Designing a minibinder against a Bacteroidota helix-turn-helix regulator

The target was a helix-turn-helix transcriptional regulator from Bacteroidota, possibly one domain of a longer protein. Proteins of this family typically bind DNA. Every structure and every outcome described here was computed, and none was measured at the bench.

Target sequence: MEKEVLLKNLGERIRKIREQKGITQKQLAHTIGKDQQSVQRLETGRVNPSVYYLYEIAKGLEIEVEFLLAMS

The starting design was a minibinder of 74 residues.

Starting design: MDYGEEFREAVRRGDLELAAEYYEEMEMLLEILFENGEDPEEVRELARKVRRLFRRIGREAIREARRRRGARRR

Predicted starting complex, target first:
């Protein structure tokens, strides 16, 4: 339960950053070589992402990876 | 929810218990990432980056709090 909440909160932060940059889930997924469902599962807290996946998401959003866990 | 912004605001107000709660939530998220079975070195490097960012945010928030409350100009 606590793990699920933390992953959901992480996913919501990623979603917010993506939306602020005007990037769709499909566009982000294609940039990093994934499908839209993969990004959707991450953003809804349905997956515990690897650190590598987080780095790829950050690269696709053109931000440093630590900002996925906090705002700068 | 933006843990960095919530942490900054808690530090700025001097609400150290709430600031510690947000910091602990960040540490718990890092621990969940470790559970993924990733290379521990990659997770440690990410953790160092995140912790460095939170320390910077905390220092800036303290500086702002002092300015807003008329803290020392020295």
């Amino acid at each position: 339960m606590e793990k699920e909440v933390l992953l959901k909160n992480l996913g919501e932060r990623i979603r917010k950053i993506r939306e602020q940059k005007g990037i769709t889930q499909k566009q982000l997924a294609h940039t990093i070589g994934k499908d839209q469902q993969s990004v959707q599962r991450l953003e809804t807290g349905r997956v515990n992402p690897s650190v590598y996946y987080l780095y790829e998401i950050a690269k696709g959003l053109e931000i440093e990876v630590e900002f996925l866990l906090a705002m700068s | 929810m933006d843990y960095g912004e919530e942490f900054r605001e808690a530090v700025r107000r001097g609400d150290l218990e709430l600031a510690a709660e947000y910091y602990e939530e960040m540490e718990m998220l890092l621990e969940i990432l470790f559970e993924n079975g990733e290379d521990p070195e990659e997770v440690r490097e990410l953790a160092r980056k995140v912790r460095r960012l939170f320390r910077r945010i905390g220092r800036e928030a303290i500086r702002e709090a002092r300015r807003r409350r008329g803290a020392r100009r020295r």

In its modelled pose, the binder's second and third helices did most of the work. From helix 2, Met28, Leu29, Ile32 and Leu33 packed against a largely greasy surface that included the target's Leu6, Leu7, Leu10, Leu54 and Leu69. Glu35 formed a salt bridge with the target's Lys3, and the side chain of Asn36 hydrogen-bonded to the backbone of the target's Asn48 and Pro49. From helix 3, Val43 and Leu46 lay against the target's Val51, while Val50, Leu53 and Phe54 covered the stretch from Glu66 to Ala70. Near the binder's start, Tyr3 hydrogen-bonded to the target's Asn9. The steps below changed this design a few residues at a time, each compared with the incumbent, the best design up to that point.

The first step combined Glu5Ala and Glu42Leu. Glu5, on helix 1, only grazed the target's Met71, and Glu42, at the start of helix 3, made slight contact with the target's Val51 and Tyr52. Predicted affinity was higher, so both swaps were carried forward. Ala5 touched Met71 as lightly as before, but Leu42 now packed firmly against Val51 and Tyr52. A likely reason is that an uncharged, greasy side chain suits that patch better than a charged one, though the two swaps were not tested apart.

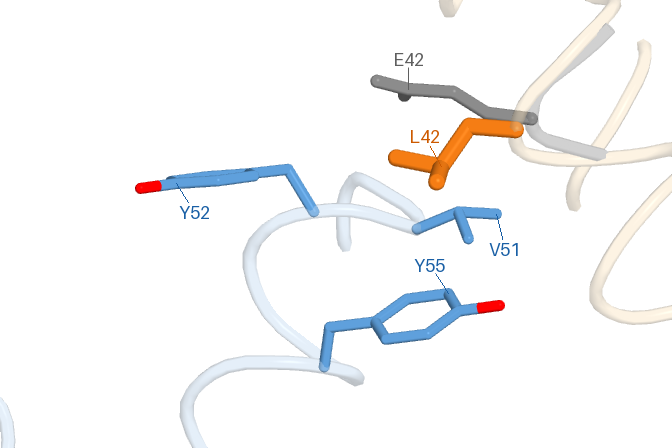
Close-up of Glu42Leu beside the target's Val51, Tyr52 and Tyr55, with the old side chain in gray, the new one in orange and the target's residues in blue. Each close-up shows one of several predicted models, with close polar atoms joined by dashes; the description keeps to bonds found in a majority of the models.

The next step paired Asn36Ser with Val50Tyr. Asn36, at the end of helix 2, held the backbone of the target's Asn48, and Val50, midway along helix 3, packed against the target's Glu66 and Leu69. Predicted affinity was far lower, and the incumbent stayed. The model found no trustworthy placement for this variant, so its contacts cannot be read. Tyr is much bulkier than Val and may not have fitted, but the Ser swap came with it and shares the doubt.

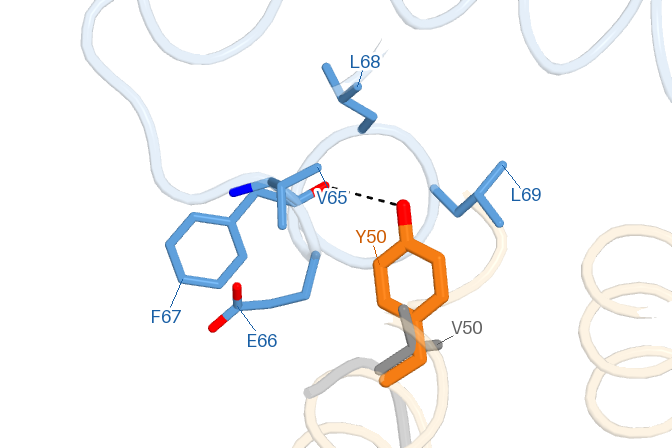
Close-up of Val50Tyr near the target's Val65, Glu66, Phe67, Leu68 and Leu69.

Three swaps came next: Leu29Val, Leu42Trp and Ile57Arg. Leu29 packed against the target's Leu10 and Leu69, Leu42 against Val51 and Tyr52, and Ile57, further along helix 3, against Ser72. The result was a far lower predicted affinity, and the incumbent was kept. Again no reliable pose emerged. Each swap changed the size or charge of a side chain in contact with the target, and the result does not say which mattered most.

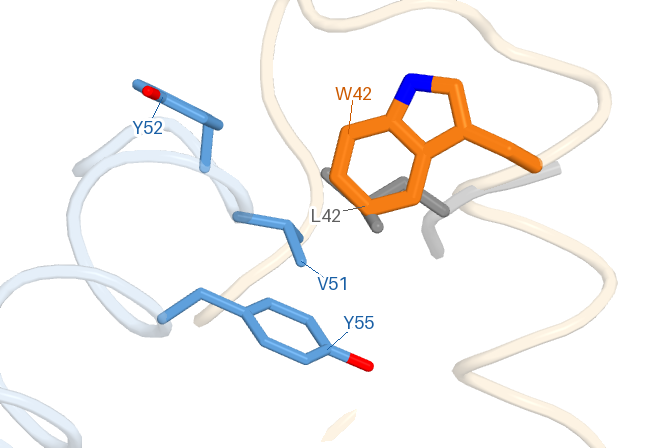
Close-up of Leu42Trp, laid onto the earlier design's pose, with the target's Val51, Tyr52 and Tyr55.

Met1Leu and Leu42Ile were then tried together. The binder's Met1 had only brushed the target's Asn9 and Arg13, while Leu42 sat on Val51 and Tyr52. Predicted affinity was essentially unchanged, and the incumbent remained in place. Ile42 kept both of its neighbors and also reached the target's Tyr55. At the binder's start, the backbone of Leu1 hydrogen-bonded to Arg13, but Asp2 lost its salt bridge with that same residue. Ile and Leu are alike in size and greasiness, which may be why position 42 accepted either.

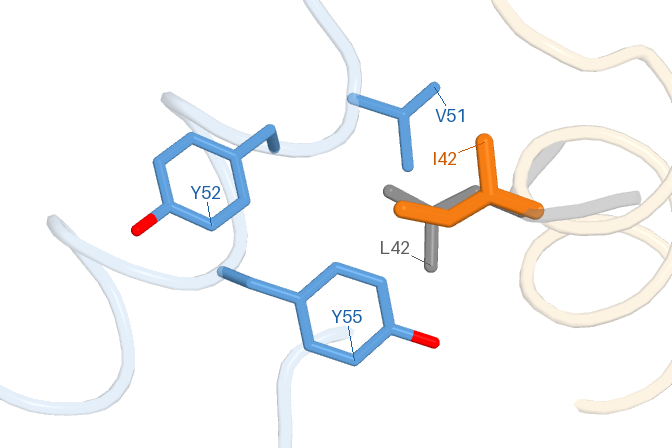
Close-up of Leu42Ile with the target's Val51, Tyr52 and Tyr55.

Another step joined Met1Tyr, Met28Ile and Leu29Ile. Before the change, the binder's Met28 packed against the target's Met1 and Leu6, and Leu29 against Leu10 and Leu69. This time predicted affinity was lower, and the swaps were dropped. Tyr1 did pack against the target's Asn9. However, Ile28 kept only Leu6, Ile29 moved to Leu6 and gave up Leu10 and Leu69, and the neighboring Leu30 also lost Leu69. Ile is shorter than Met and shaped differently from Leu, so the greasy surface was probably covered less well.

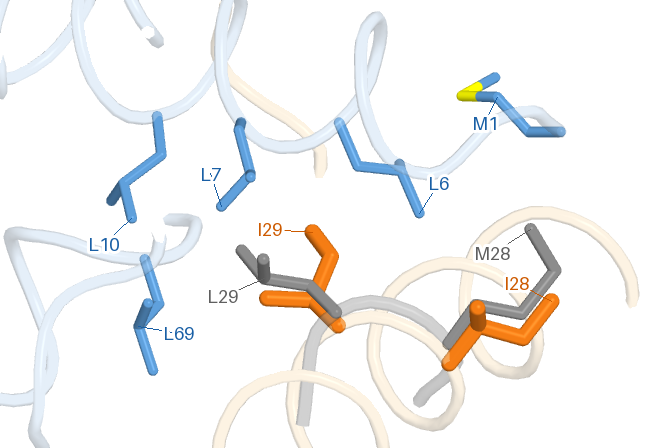
Close-up of Met28Ile and Leu29Ile with the target's Met1, Leu6, Leu7, Leu10 and Leu69.

Arg8Leu, Leu30Val and Glu45Asp followed. Arg8, on helix 1, skimmed the target's Ser72; Leu30, on helix 2, packed against Leu69; and Glu45, on helix 3, came just within reach of Tyr55. Predicted affinity fell a long way, leaving the incumbent untouched. Leu8 made no lasting contact, and Val30 met Leu69 only lightly, as might be expected of a smaller side chain. Asp45 gained a hydrogen bond to Tyr55, and Glu35 regained its salt bridge with Lys3, so new polar contacts did not rescue the design.

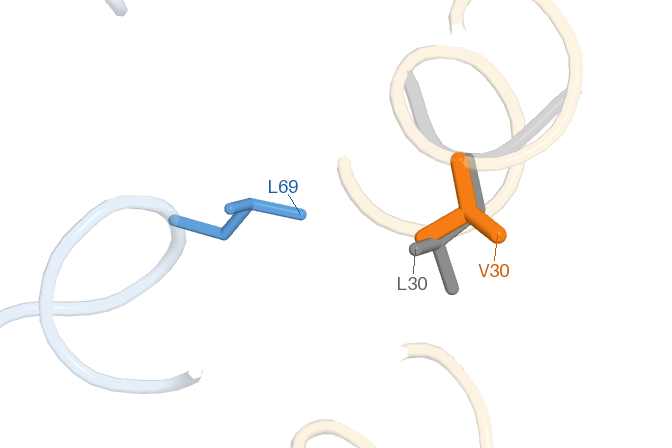
Close-up of Leu30Val with the target's Leu69.

The following step made Leu30Glu and Asn36His. Leu30 still packed against the target's Leu69, and Asn36 still held the backbone of Asn48. Against the incumbent, predicted affinity was far lower, and neither swap was kept. His36 actually preserved the hydrogen bond and spread over Asn48, Pro49 and Ser50. Glu30, by contrast, lost its hold on the target. A charged side chain would be expected to sit poorly beside a greasy Leu, although the swaps were not separated.

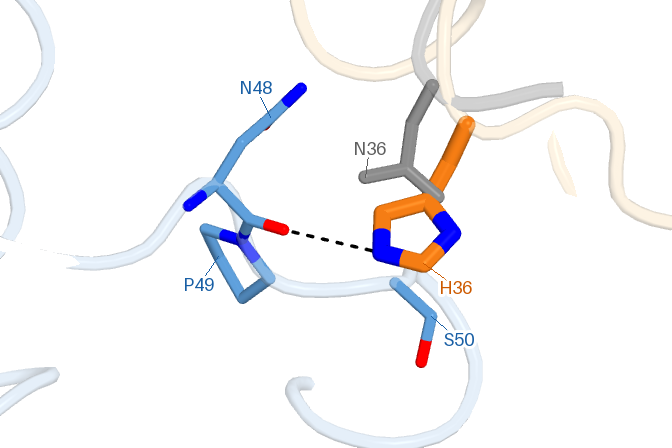
Close-up of Asn36His with the target's Asn48, Pro49 and Ser50.

Met28Lys, Asn36Thr and Arg56Trp were tested next. Met28 lay on the target's Met1 and Leu6, Asn36 bonded to the backbone of Asn48, and Arg56, late in helix 3, grazed Phe67. The prediction was a lower affinity, and the incumbent stood. Lys28 only skimmed Met1 and Leu6, Thr36 still packed against Asn48 but without the hydrogen bond, and Trp56 found no steady partner. Weaker contact at all three positions fits the drop, and no single swap can be blamed.

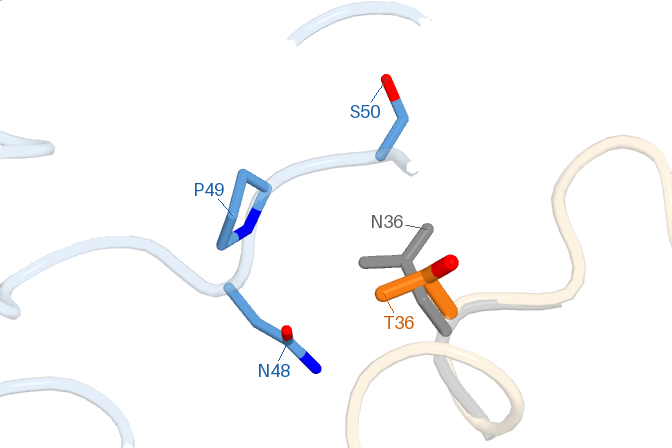
Close-up of Asn36Thr with the target's Asn48, Pro49 and Ser50.

A further step consisted of Tyr3Phe, Ala5Glu and Leu42Tyr. Tyr3 packed against the target's Asn9 and hydrogen-bonded to it, Ala5 touched Met71 lightly, and Leu42 covered Val51 and Tyr52. Predicted affinity came out lower, so the incumbent did not change. Phe3 reached Leu6 as well as Asn9, but without a hydroxyl it could not keep the hydrogen bond. Glu5 lost its slight contact, while Tyr42 held its old neighbors and added Tyr55. More contact at position 42 was therefore not enough to raise the prediction.

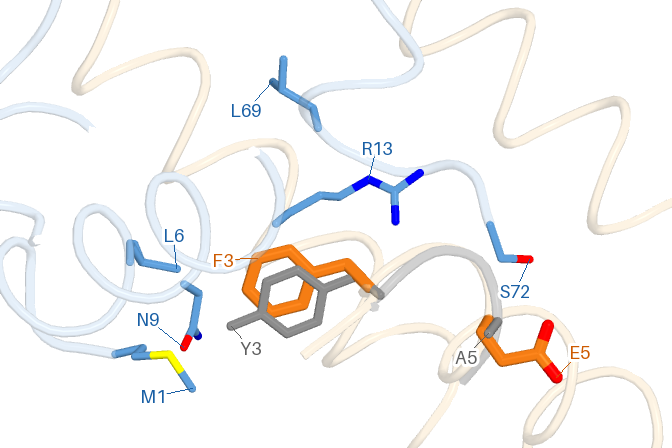
Close-up of Tyr3Phe and Ala5Glu with the target's Met1, Leu6, Asn9, Arg13, Leu69 and Ser72.

Then came Met28Gln, Leu30Ala and Leu46Val. Met28 and Leu30 had the contacts already described, and Leu46, in the middle of helix 3, packed against the target's Val51 and Val65. Predicted affinity was far lower, and the incumbent held. No dependable pose was produced. All three swaps removed greasy bulk from the interface, which probably hurt, but their shares cannot be told apart.

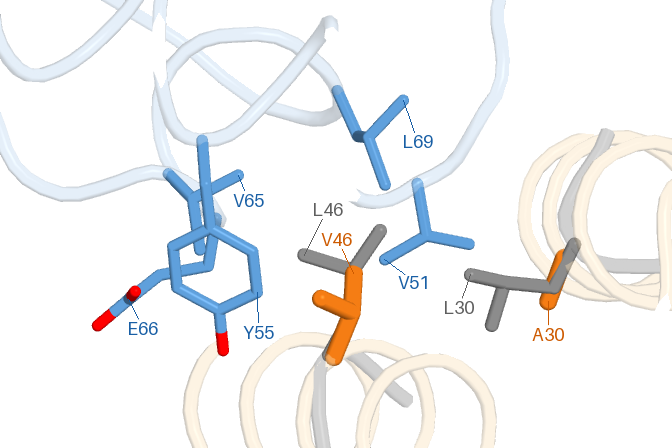
Close-up of Leu30Ala and Leu46Val with the target's Val51, Tyr55, Val65, Glu66 and Leu69.

Leu30Phe, Val50Ile and Leu53Tyr were the next combination. Leu30 packed against the target's Leu69, Val50 against Glu66 and Leu69, and Leu53 against Glu66, Phe67 and Ala70. Once more predicted affinity was far lower, and the swaps were set aside. The model could not place the variant with any certainty. Every swap added bulk, so crowding is a fair guess, but no more than that.

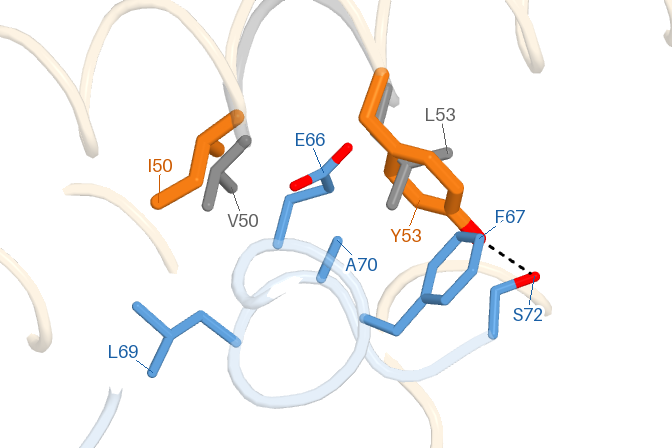
Close-up of Val50Ile and Leu53Tyr with the target's Glu66, Phe67, Leu69, Ala70 and Ser72.

Tyr3Phe returned, this time with Leu42Asn. As before, Tyr3 was bonded to the target's Asn9, and Leu42 rested on Val51 and Tyr52. Predicted affinity was lower, and the incumbent carried on. Phe3 now packed against Leu6 and left Asn9, while Asn42 kept Val51 but lost Tyr52. Asn is polar and a little less suited than Leu to a mostly greasy patch, which may account for part of the drop.

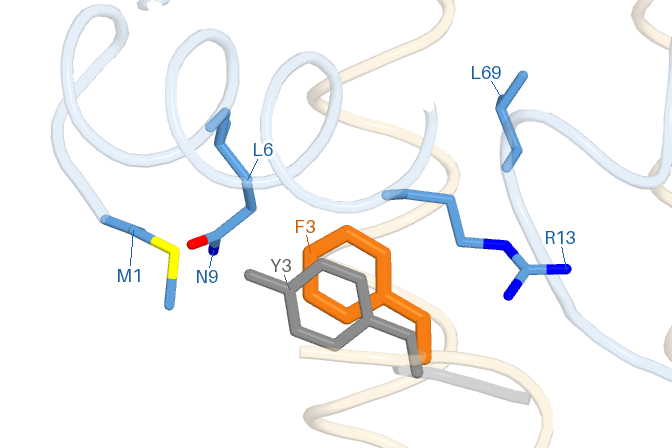
Close-up of Tyr3Phe with the target's Met1, Leu6, Asn9, Arg13 and Leu69.

The step after that brought together Tyr3Met, Met28Glu and Leu46Phe. Tyr3 held the target's Asn9, Met28 packed against Met1 and Leu6, and Leu46 against Val51 and Val65. Predicted affinity was higher, and the variant became the new incumbent. Met3 merely grazed Leu69, so the Asn9 bond was gone. The side chain of Glu28 hydrogen-bonded to the backbone of the target's Met1, and Phe46 spread across Val51, Leu54, Tyr55, Val65 and Leu69. The broad greasy face of Phe46 is a likely source of the gain, though the swaps were never separated.

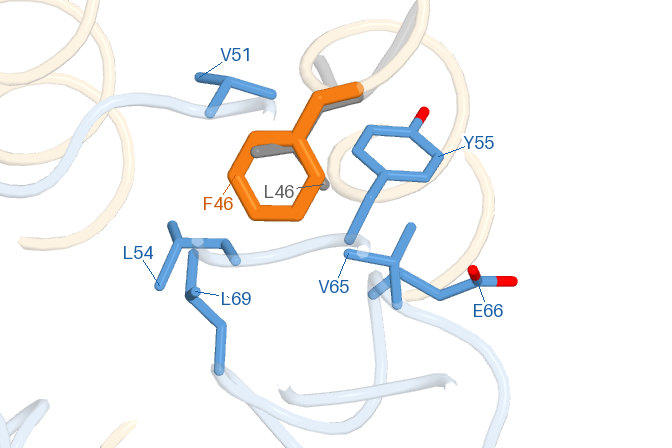
Close-up of Leu46Phe with the target's Val51, Leu54, Tyr55, Val65, Glu66 and Leu69.

On that new background, Glu28Phe and Asn36Phe were tried. Glu28 bonded to the backbone of the target's Met1, and Asn36 bonded to the backbone of Asn48 and packed against Ser50. Predicted affinity was far lower, so the incumbent stayed. With no confident placement, the new contacts are unknown. Phe cannot make the side-chain hydrogen bonds that both old residues made, which may be part of the cause.

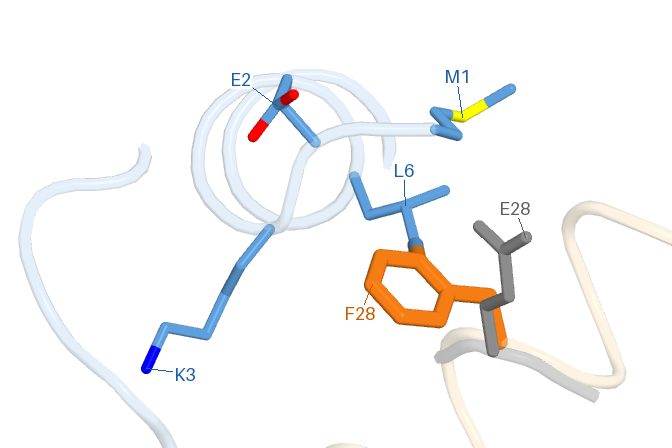
Close-up of Glu28Phe with the target's Met1, Glu2, Lys3 and Leu6.

Met3Tyr, Asn36Ala and Glu38Pro made up another step. Met3 touched the target's Leu69 lightly, Asn36 held the backbone of Asn48, and Glu38, in the loop between helices 2 and 3, packed against Ser50. Predicted affinity was lower, and the three swaps went no further. Tyr3 recovered its hydrogen bond and packing with Asn9, yet this did not make up for the rest. Ala36 still packed against Asn48 but, lacking a polar group, could not hydrogen-bond through its side chain, and Pro38 lost touch with the target.

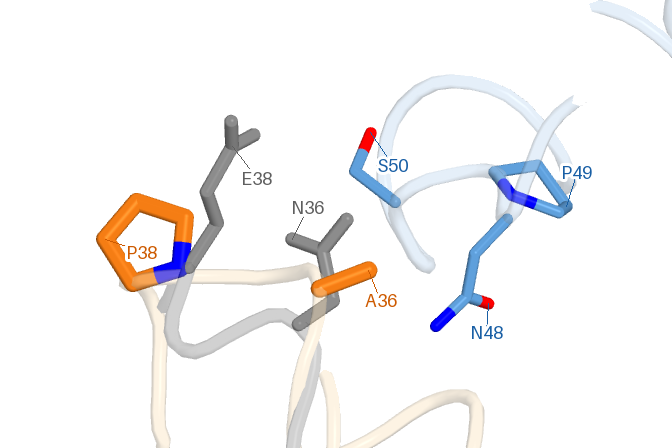
Close-up of Asn36Ala and Glu38Pro with the target's Asn48, Pro49 and Ser50.

Next, Glu45Leu was joined with Val50His. Glu45 sat at the edge of the target's Tyr55, and Val50 packed against Glu66 and Leu69. The computed result was a far lower affinity, and the incumbent was retained. No pose could be trusted here either. His is larger and more polar than Val, which may suit the spot beside Leu69 poorly, but the effect of Leu45 is tangled up with it.

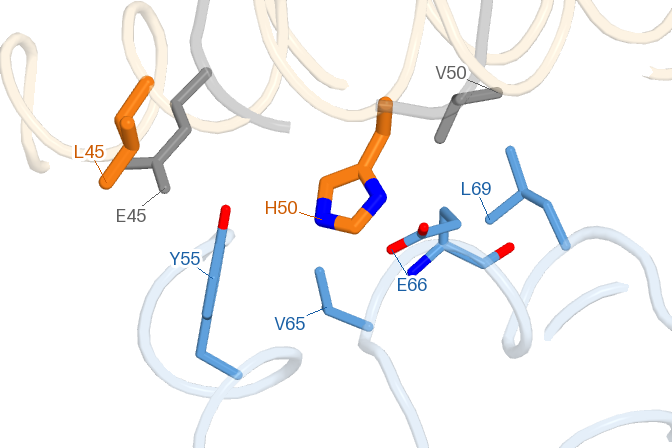
Close-up of Glu45Leu and Val50His, laid onto the earlier design's pose, with the target's Tyr55, Val65, Glu66 and Leu69.

Glu25Gln, Gly37Ser and Val43Ala followed. Glu25, on helix 2, packed against the target's Met1 and Leu6; Gly37, in the loop, had no steady contact; and Val43, on helix 3, packed against Val51. Predicted affinity was higher, and all three swaps entered the incumbent. Gln25 kept Met1 but not Leu6, Ser37 now packed against Val51, and Ala43 only grazed that residue. Elsewhere, Leu33 and Glu38 each gave up a contact. With gains and losses this mixed, the contacts do not explain the improvement.

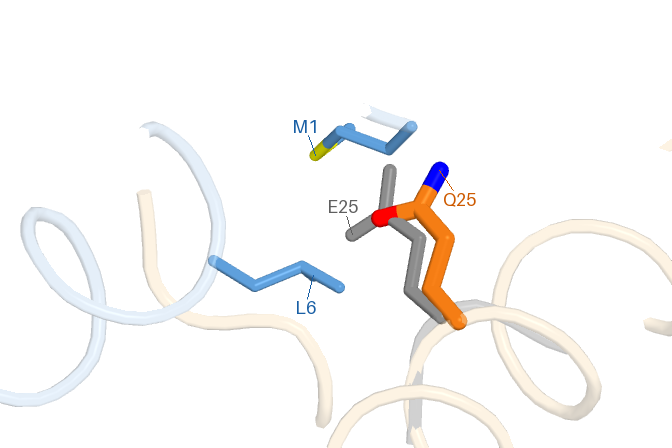
Close-up of Glu25Gln with the target's Met1 and Leu6.

One more step combined Asn36Ser, Ile62Leu and Arg73Ser. Asn36 bonded to the backbone of the target's Asn48 and packed against that residue, while Ile62 and Arg73, both far along helix 3, had no steady contact with the target. Predicted affinity was about the same, and the incumbent was kept. Ser36 hydrogen-bonded to Asn48 and to the backbone of Pro49, so this small polar side chain seems able to stand in for Asn. The two distant swaps still made no contact.

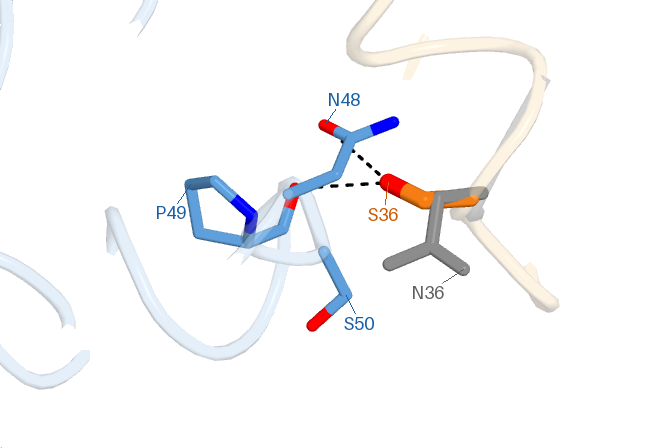
Close-up of Asn36Ser with the target's Asn48, Pro49 and Ser50.

The overall best was therefore the design that came out of the Glu25Gln, Gly37Ser and Val43Ala step. It differed from the start by those swaps plus Tyr3Met, Glu5Ala, Met28Glu, Glu42Leu and Leu46Phe. Its predicted affinity was far higher than that of the starting design, and its modelled interface was confident.

Final design: MDMGAEFREAVRRGDLELAAEYYEQMEELLEILFENSEDPELAREFARKVRRLFRRIGREAIREARRRRGARRR

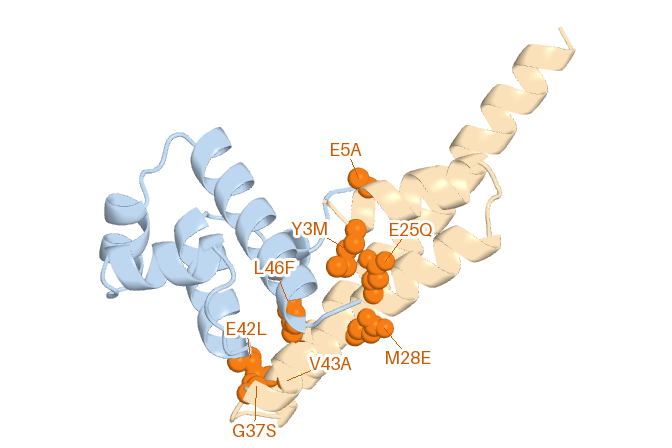
The whole final complex, with the target in pale blue, the binder in pale orange and the side chains that differ from the start as orange spheres.

What did the predictions favor against this target? Above all, a greasy core on helix 3. Position 42 favored a mid-sized greasy side chain against Val51, Tyr52 and Tyr55: Leu and Ile were about equal, while the steps carrying Asn, Tyr or Trp all fell. Position 46 favored Phe, which reached from Val51 to Leu69, and the step that trimmed it to Val did badly. Val50 and Leu53 were best left alone beside Glu66 and Leu69, since every step that altered either one dropped far.

On helix 2, the predictions favored keeping Leu29 and Leu30. Each step that changed one of them lost ground, and the losses with Leu30 were always large, even though Leu30 had no listed contact in the final interface. Position 36 called for a small polar side chain that can hydrogen-bond around Asn48 and Pro49. Asn served throughout, and Ser matched it once but was part of a large drop when paired with Val50Tyr. At position 28, Glu bonded to the backbone of the target's Met1 in a winning combination, whereas the steps with Ile, Lys, Gln or Phe all fell.

Position 3 was less clear. Met arrived with a gain and Phe twice with a loss, but other swaps were always present. The same caution applies to Ala5, Gln25, Ser37 and Ala43, which rose only in company. The things to avoid were charge or lost bulk at the greasy contacts, oversized side chains at positions 42 and 50, and the assumption that an added contact must raise predicted affinity.